# Side-chain replacements in a minibinder against a Vibrio TusA family protein

The target is a sulfurtransferase TusA family protein from Vibrio.

Target sequence: MELNLQAYRCPSAMTQARLAITMAHSSNESLWLHSIEPMLEHHIKAYLASEYPNATLTVFMAKEITEAMQDEWLSDDSLFDEDDLDGATVQCLYCISCR

Starting binder: SKVARLARTVGTHQKMIDDFVASPTLQKAKTLVTEVDSTIKKAKKFVVPSSEKRALRKLIKMLKKQLLFGQNLKEINEENQ

This is the structural model for those sequences.
């Protein structure tokens, strides 16, 4: 299962991540999440430690958000507002293995 | 006004999202996607005074985020088709 959560900040980003983790665990699947929310990694780790202690979170990719990337994301019919980019410095791909 | 009504519709969609989170079903996700997509199509055709154009653009972006949210929820619930 793969979800693009880059248009979302917390709490909405974590709400979707929780629902997806629950489903991936019940289906015995890995979950891939794209995100720019800096707090999401911390929230996922806490949730897994509490509810799915055998599940693992891997930061598969992390890329610094450049000014050019921000300009591209704000310049067209994109989902991003200026507020969405506030405090976001890294674009991440997370893998959650629910085993 | 059209913009004021659209803002209230965005609020209704948020209540549908909250209801889904409390009790997830595929039908709720399908209903949300259908309703939000219809609303976006209507909102793109609005002609508004210049003083309301920024507010309309912001509401359309909020609707697009709600649409993607609904599509993600459908995908989450379709894993067991």
């Amino acid at each position: 299962m793969e979800l693009n959560l880059q248009a979302y900040r917390c709490p909405s980003a974590m709400t979707q991540a929780r629902l997806a983790i629950t489903m991936a665990h019940s289906s015995n699947e890995s979950l891939w999440l794209h995100s720019i929310e800096p707090m999401l990694e911390h929230h996922i780790k806490a949730y897994l430690a509490s509810e799915y202690p055998n599940a693992t979170l891997t930061v598969f990719m992390a890329k610094e958000i450049t000014e050019a990337m921000q300009d591209e994301w704000l310049s067209d019919d994109s989902l991003f507002d200026e507020d969405d980019l506030d405090g976001a410095t890294v674009q991440c791909l997370y893998c959650i293995s629910c085993r | 006004s059209k913009v004021a009504r659209l803002a209230r519709t965005v609020g209704t969609h948020q209540k549908m999202i909250d209801d889904f989170v409390a009790s997830p079903t595929l039908q709720k996700a399908k209903t949300l996607v259908t309703e939000v997509d219809s609303t976006i199509k209507k909102a793109k055709k609005f002609v508004v005074p210049s003083s309301e154009k920024r507010a309309l653009r912001k509401l359309i972006k909020m609707l697009k985020k709600q649409l993607l949210f609904g599509q993600n929820l459908k995908e989450i619930n379709e894993e067991n088709q």

All structures here are predicted, and every effect on binding is judged from those models, not measured.

## Along the binder's third helix

The first variant changes asparagine 80 to methionine, where the asparagine only grazes target Met23 and Ser27. This replacement is expected to leave the complex about as stable as before. Met80 rests against target Met23, apparently to little effect, so the starting design remains the parent sequence.

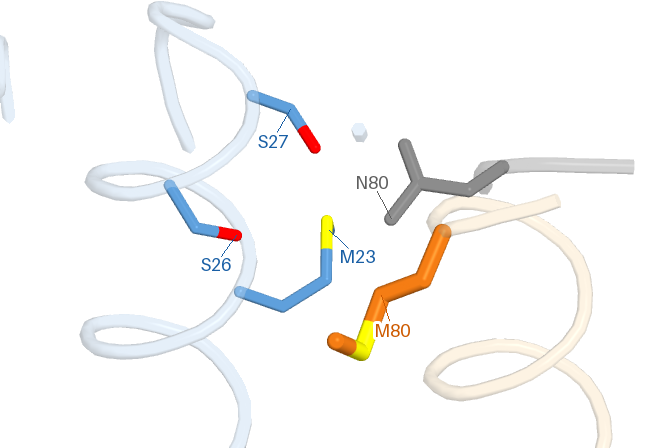
Asparagine 80 (gray) to methionine (orange), with target Met23, Ser26 and Ser27 in blue. Throughout, dashed lines are the polar contacts of just the one model drawn; only those that persist from model to model count as bonds in the text.

Next is phenylalanine 69 to valine. Phe69 lies against target Tyr8 and Gln16, and its backbone hydrogen-bonds to Tyr8. Flag this one as probably looser than the parent sequence in the prediction. The model gives no reliable placement for the binder, so contacts cannot explain the result.

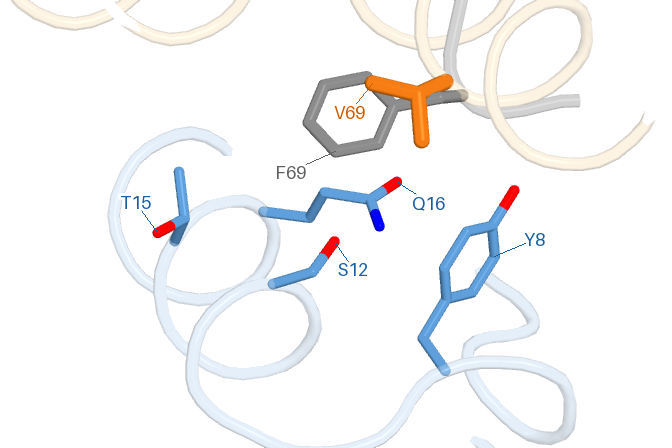
Phenylalanine 69 to valine, near target Tyr8 and Gln16.

Asparagine 72 to tryptophan replaces a residue that touches target Leu3 and hydrogen-bonds to Gln16. As a result, predicted affinity is neither gained nor lost. Trp72 reaches target Met1, Leu3 and Ala20 and bonds to the Glu2 backbone, but the binder shifts, and its Leu68 and Phe69 lose target Tyr8. Gains and losses may cancel.

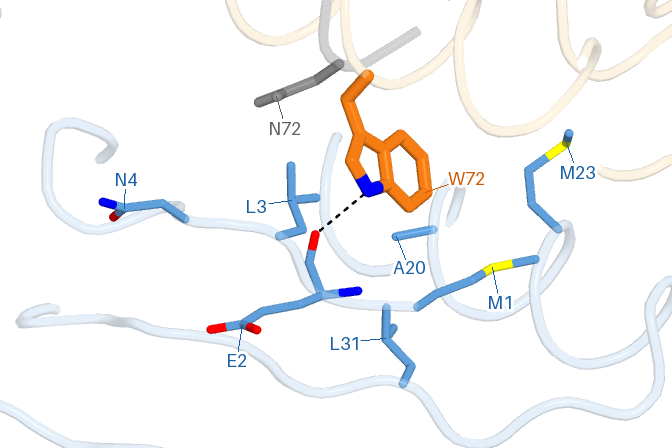
Asparagine 72 to tryptophan, near target Met1, Glu2, Leu3 and Ala20.

Isoleucine 76 to phenylalanine comes paired with glutamate 79 to methionine. Ile76 contacts target Leu3, Leu19, Ala20 and Met23, while Glu79 touches target Met1 and sits near the like-charged Glu29. With both in place, the modelled binder plausibly binds about the same. The charge repulsion goes and Met79 keeps target Met1, while Phe76 trades target Leu19 for Met1, perhaps just redistributing the packing.

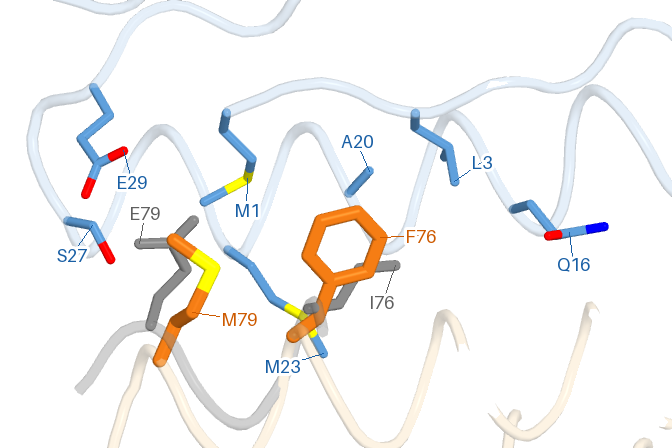
Isoleucine 76 to phenylalanine and glutamate 79 to methionine, near target Met1, Leu3, Met23 and Glu29.

## Around target Leu19, Ala20 and Met23

Now take leucine 73 to phenylalanine, where the leucine only brushes target Leu19. Were the binder to take this on, the predicted result would be better binding. The ring covers target Gln16, Leu19, Ala20 and Met23. Burying this largely nonpolar patch probably outweighs the losses nearby, including binder Asn72's hydrogen bond to target Gln16. This variant becomes the parent sequence.

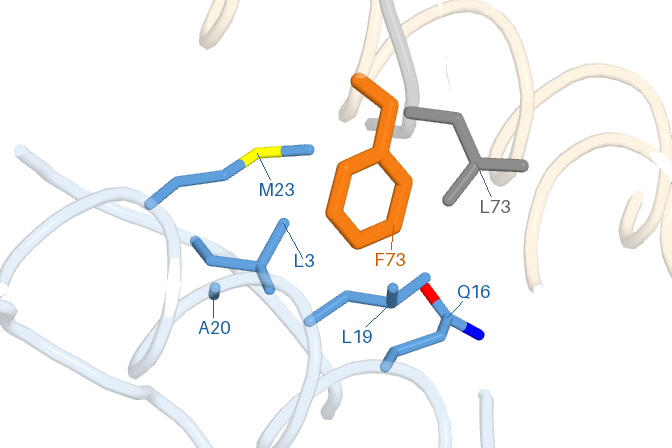
Leucine 73 to phenylalanine, near target Gln16, Leu19, Ala20 and Met23.

Glutamate 75 to lysine reverses the charge of a residue with no lasting hold on the target. Note that the complex is expected to stay about as strong. Lys75 finds no steady partner either, which likely explains why, and it is not kept.

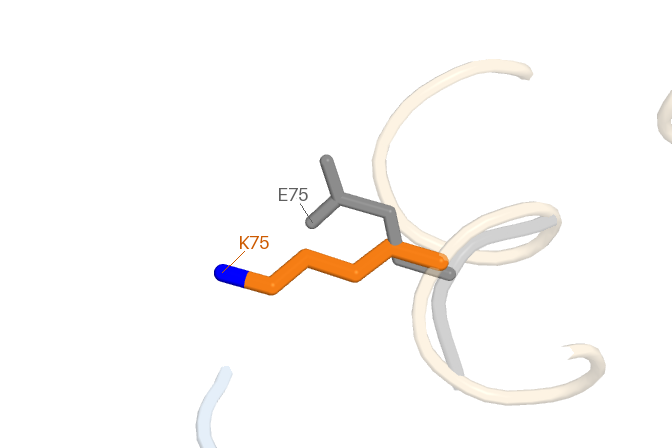
Glutamate 75 to lysine, with no target residue close enough to show.

Phenylalanine 73 to tryptophan enlarges the ring lying on target Gln16, Leu19, Ala20 and Met23. The prediction flags it as probably tighter than the parent sequence. Trp73 keeps those contacts, extends to target Leu3 and hydrogen-bonds to Gln16. An indole offers a broad face and an NH donor, which seems to suit a greasy patch with a polar edge. Trp73 is carried forward.

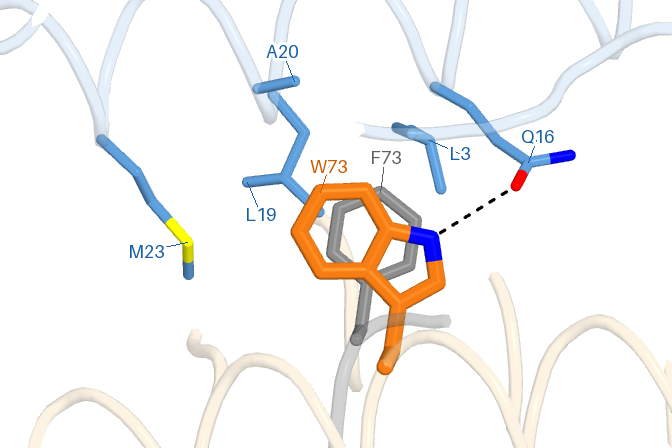
Phenylalanine 73 to tryptophan, near target Leu3, Gln16, Leu19, Ala20 and Met23.

The next variant combines arginine 8 to alanine with asparagine 77 to leucine. Arg8, on the binder's first helix, has no consistent target contact, and Asn77 just skims target Met23. With these replacements, computed affinity is gained. Leu77 settles onto target Met23 and binder Ile76 picks up target Met1, while Ala8 stays unengaged. The nonpolar packing is a plausible cause, but neither replacement is tested alone. Both enter the parent sequence.

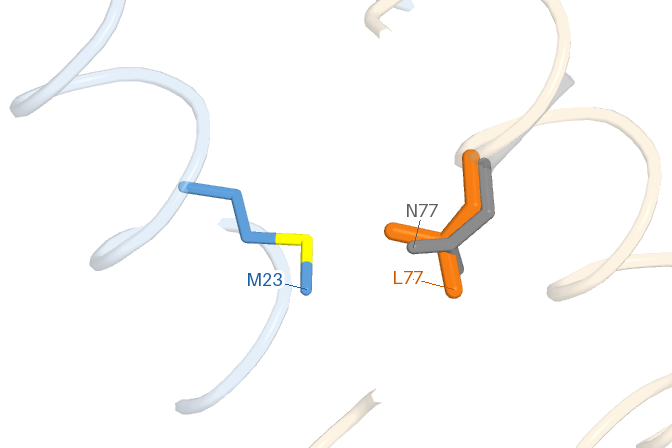
Asparagine 77 to leucine, beside target Met23.

Changing tryptophan 73 to phenylalanine revisits the ring that now spans target Leu3, Gln16, Leu19, Ala20 and Met23. With phenylalanine back, the modelled binder plausibly binds worse. The Leu3 contact and the Gln16 hydrogen bond disappear, supporting the idea that they give tryptophan its advantage. Trp73 stays.

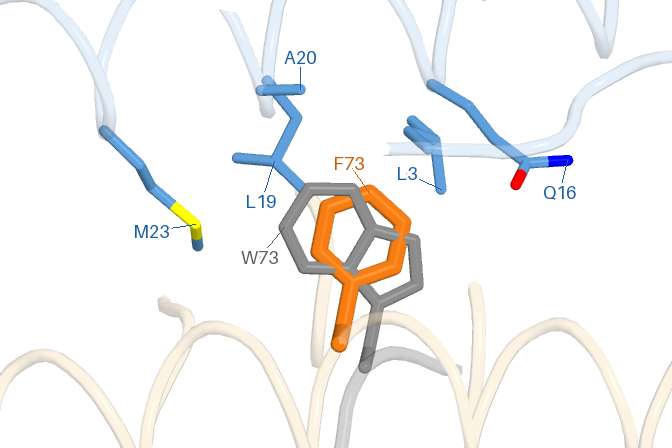
Tryptophan 73 to phenylalanine, near target Leu3, Gln16, Leu19, Ala20 and Met23.

## The target loops bearing Tyr8 and Asp84

Consider lysine 65 to tyrosine. Lys65 forms a salt bridge with target Asp84, leans on Leu79 and hydrogen-bonds to the Ala7 backbone, while its own backbone bonds to target Tyr8. Were the binder to adopt tyrosine, the predicted result would be a large loss of binding. Tyr65 packs against target Tyr8 and Leu79, but drops the Ala7 bond and offers Asp84 only a neutral hydrogen bond. Positive charge seems needed at this spot, since new salt bridges from binder Lys61 to target Asp81 and Asp84 do not compensate.

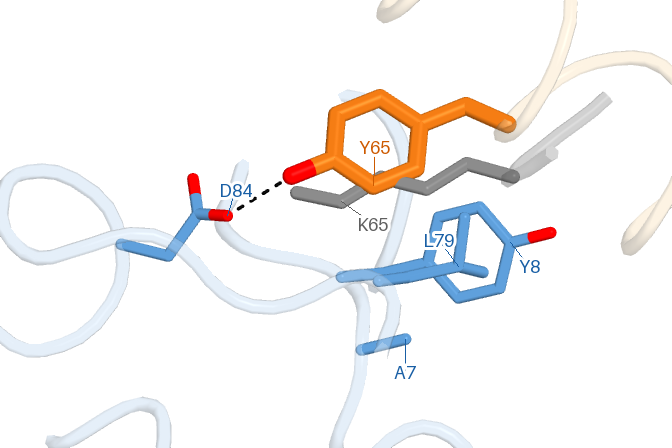
Lysine 65 to tyrosine, near target Ala7, Tyr8, Leu79 and Asp84.

Lysine 58 to glutamine and lysine 65 to glutamine together replace the salt-bridge partners of target Asp83 and Asp84, respectively. The pair is expected to weaken the complex greatly. Gln58 has no stable contact, and Gln65 keeps the hydrogen bonds to target Ala7 and Tyr8 but lets go of Leu79 and Asp84. Lost charge pairing is again the likely reason, though each position's share is unknown. Both lysines stay.

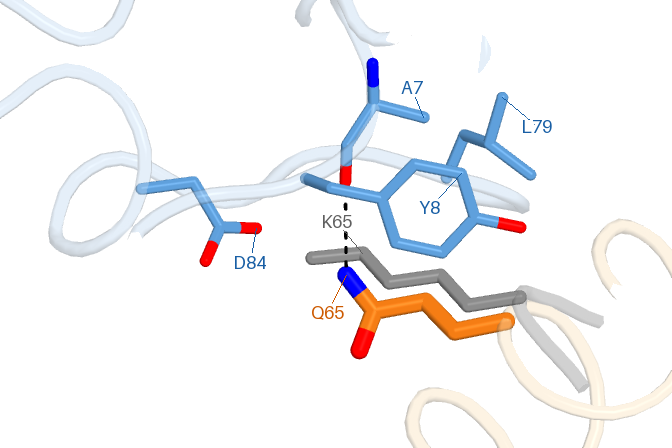
Lysine 65 to glutamine, near target Ala7, Tyr8, Leu79 and Asp84.

## Facing target Gln16, Leu19 and Tyr8

Phenylalanine 69 to valine returns in the current parent sequence, where the ring lies on target Gln16 and the backbone bonds to Tyr8. Flag it as probably far looser, going by the prediction. Val69 keeps the backbone bond and touches target Tyr8 but misses Gln16, and binder Pro24 comes off target Met23. The short, branched side chain probably cannot fill the ring's space, and it is also less favorable in a helix.

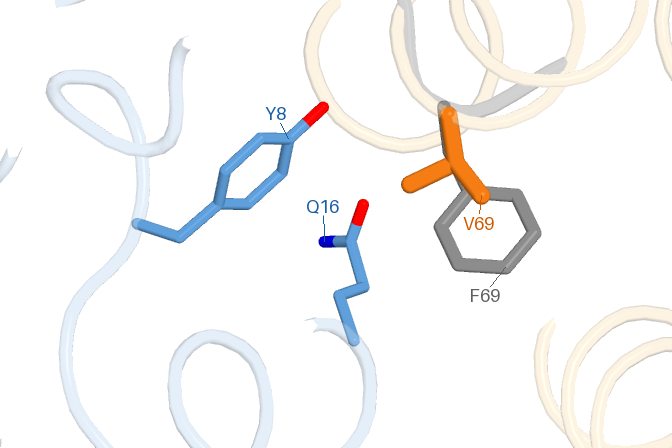
Phenylalanine 69 to valine, beside target Tyr8 and Gln16.

On the binder's first helix, phenylalanine 20 to isoleucine alters a residue resting on target Leu19. As a result, predicted affinity is lost. Ile20 makes no persistent contact, and binder Pro24 again leaves target Met23. Isoleucine is hydrophobic too, so reach and shape seem to be what count.

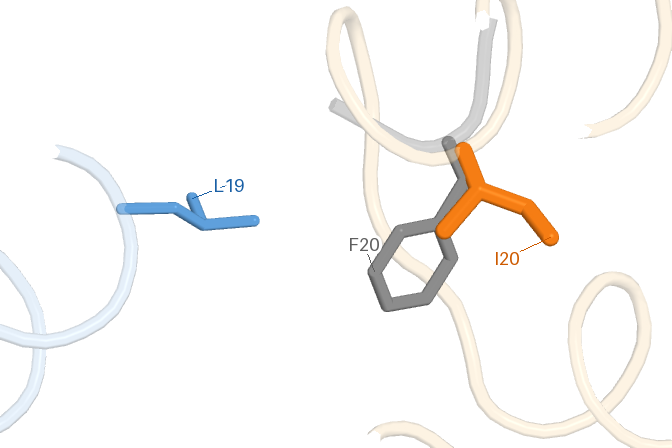
Phenylalanine 20 to isoleucine, beside target Leu19.

Leucine 68 to histidine changes a side chain that sits against target Tyr8. With histidine in place, the modelled binder plausibly binds much worse. Yet His68 hydrogen-bonds to target Tyr8 and contacts both it and Leu79, so the contacts alone do not explain the drop. Partly burying a polar ring may cost more than the bond repays. The parent sequence is unchanged.

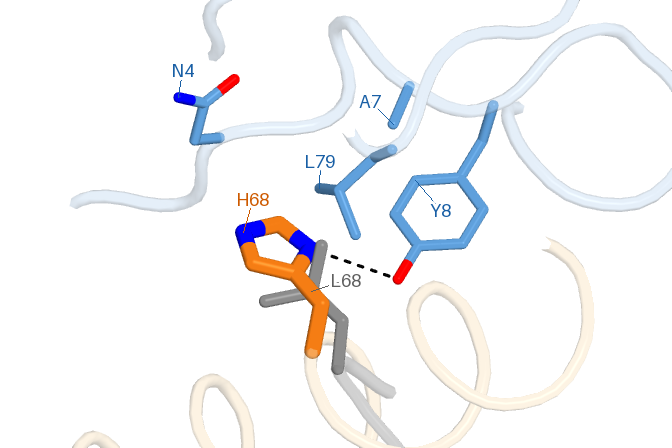
Leucine 68 to histidine, near target Asn4, Ala7, Tyr8 and Leu79.

## The Met23 patch and the target's acidic loop

Tryptophan 73 to phenylalanine is now combined with asparagine 80 to methionine. Trp73 covers the patch around target Leu19 and bonds to Gln16, whereas Asn80 hardly reaches target Met1 and Glu29. Were the binder to take both, the expected result would be no real change in binding. Phe73 loses the hydrogen bond but here retains target Leu3, and Met80 lies across target Met1 and Met23. Since phenylalanine alone fares worse in this parent sequence, Met80 may make up the difference. The pair is not kept.

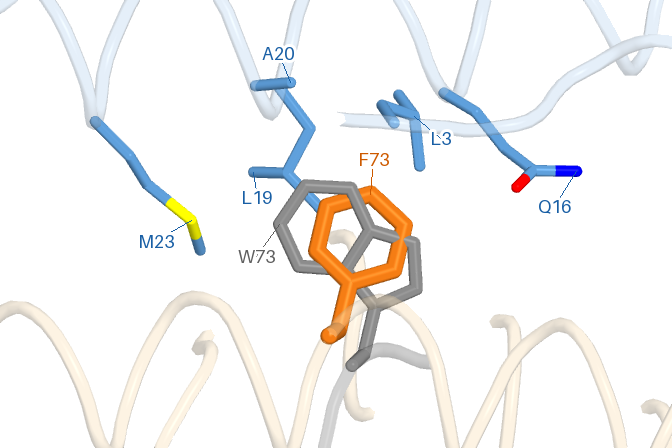
Tryptophan 73 to phenylalanine, with target Leu3, Gln16, Leu19, Ala20 and Met23.

Lysine 61 to histidine replaces a residue that hydrogen-bonds to the target's Phe80 backbone and lies along Phe80 and Asp81. Note that the complex is expected to remain about as stable. His61 only grazes this loop, while binder Lys44 gains a salt bridge to target Asp77 that may offset the loss. Lys61 stays.

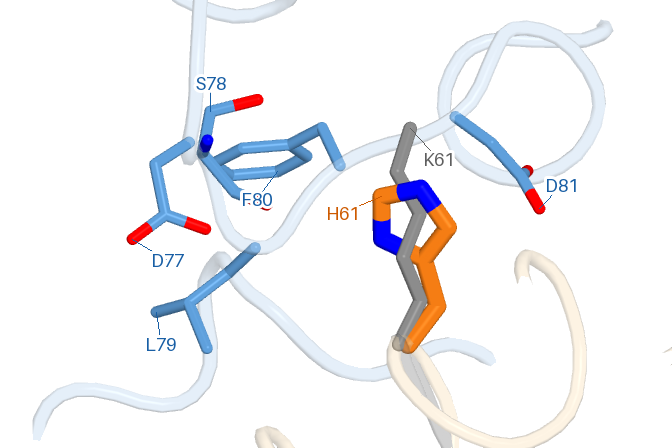
Lysine 61 to histidine, near target Asp77 through Asp81.

## What the target asks of a binder

The best design carries arginine 8 to alanine, leucine 73 to tryptophan and asparagine 77 to leucine. It is predicted to bind far better than the start, with a confidently modelled interface.

Final binder: SKVARLAATVGTHQKMIDDFVASPTLQKAKTLVTEVDSTIKKAKKFVVPSSEKRALRKLIKMLKKQLLFGQNWKEILEENQ

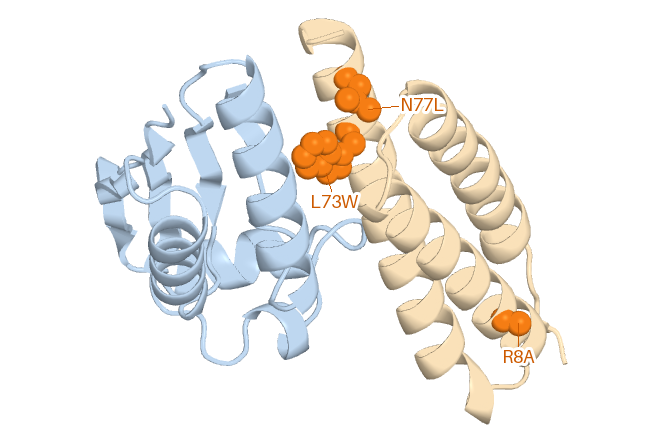
The final complex, with the target pale blue, the binder pale orange and side chains that differ from the start as orange spheres.

The predictions favor a large aromatic at binder position 73, preferably tryptophan, which covers target Leu3, Leu19, Ala20 and Met23 while bonding to Gln16. Binder Ile76 and Leu77 extend that nonpolar surface. Also favored are phenylalanine at binder positions 20 and 69, leucine at 68 against target Tyr8, and lysine at 65 for target Asp84. Binder Lys58, paired with target Asp83, may help as well.

The models argue against neutralizing position 65, shrinking the rings at 20 or 69, or putting polar histidine at 68. The replacements tried at 61, 72, 75, 76 and 79, and at 80 alone, make little predicted difference, so a new contact is worth weighing against whatever it displaces.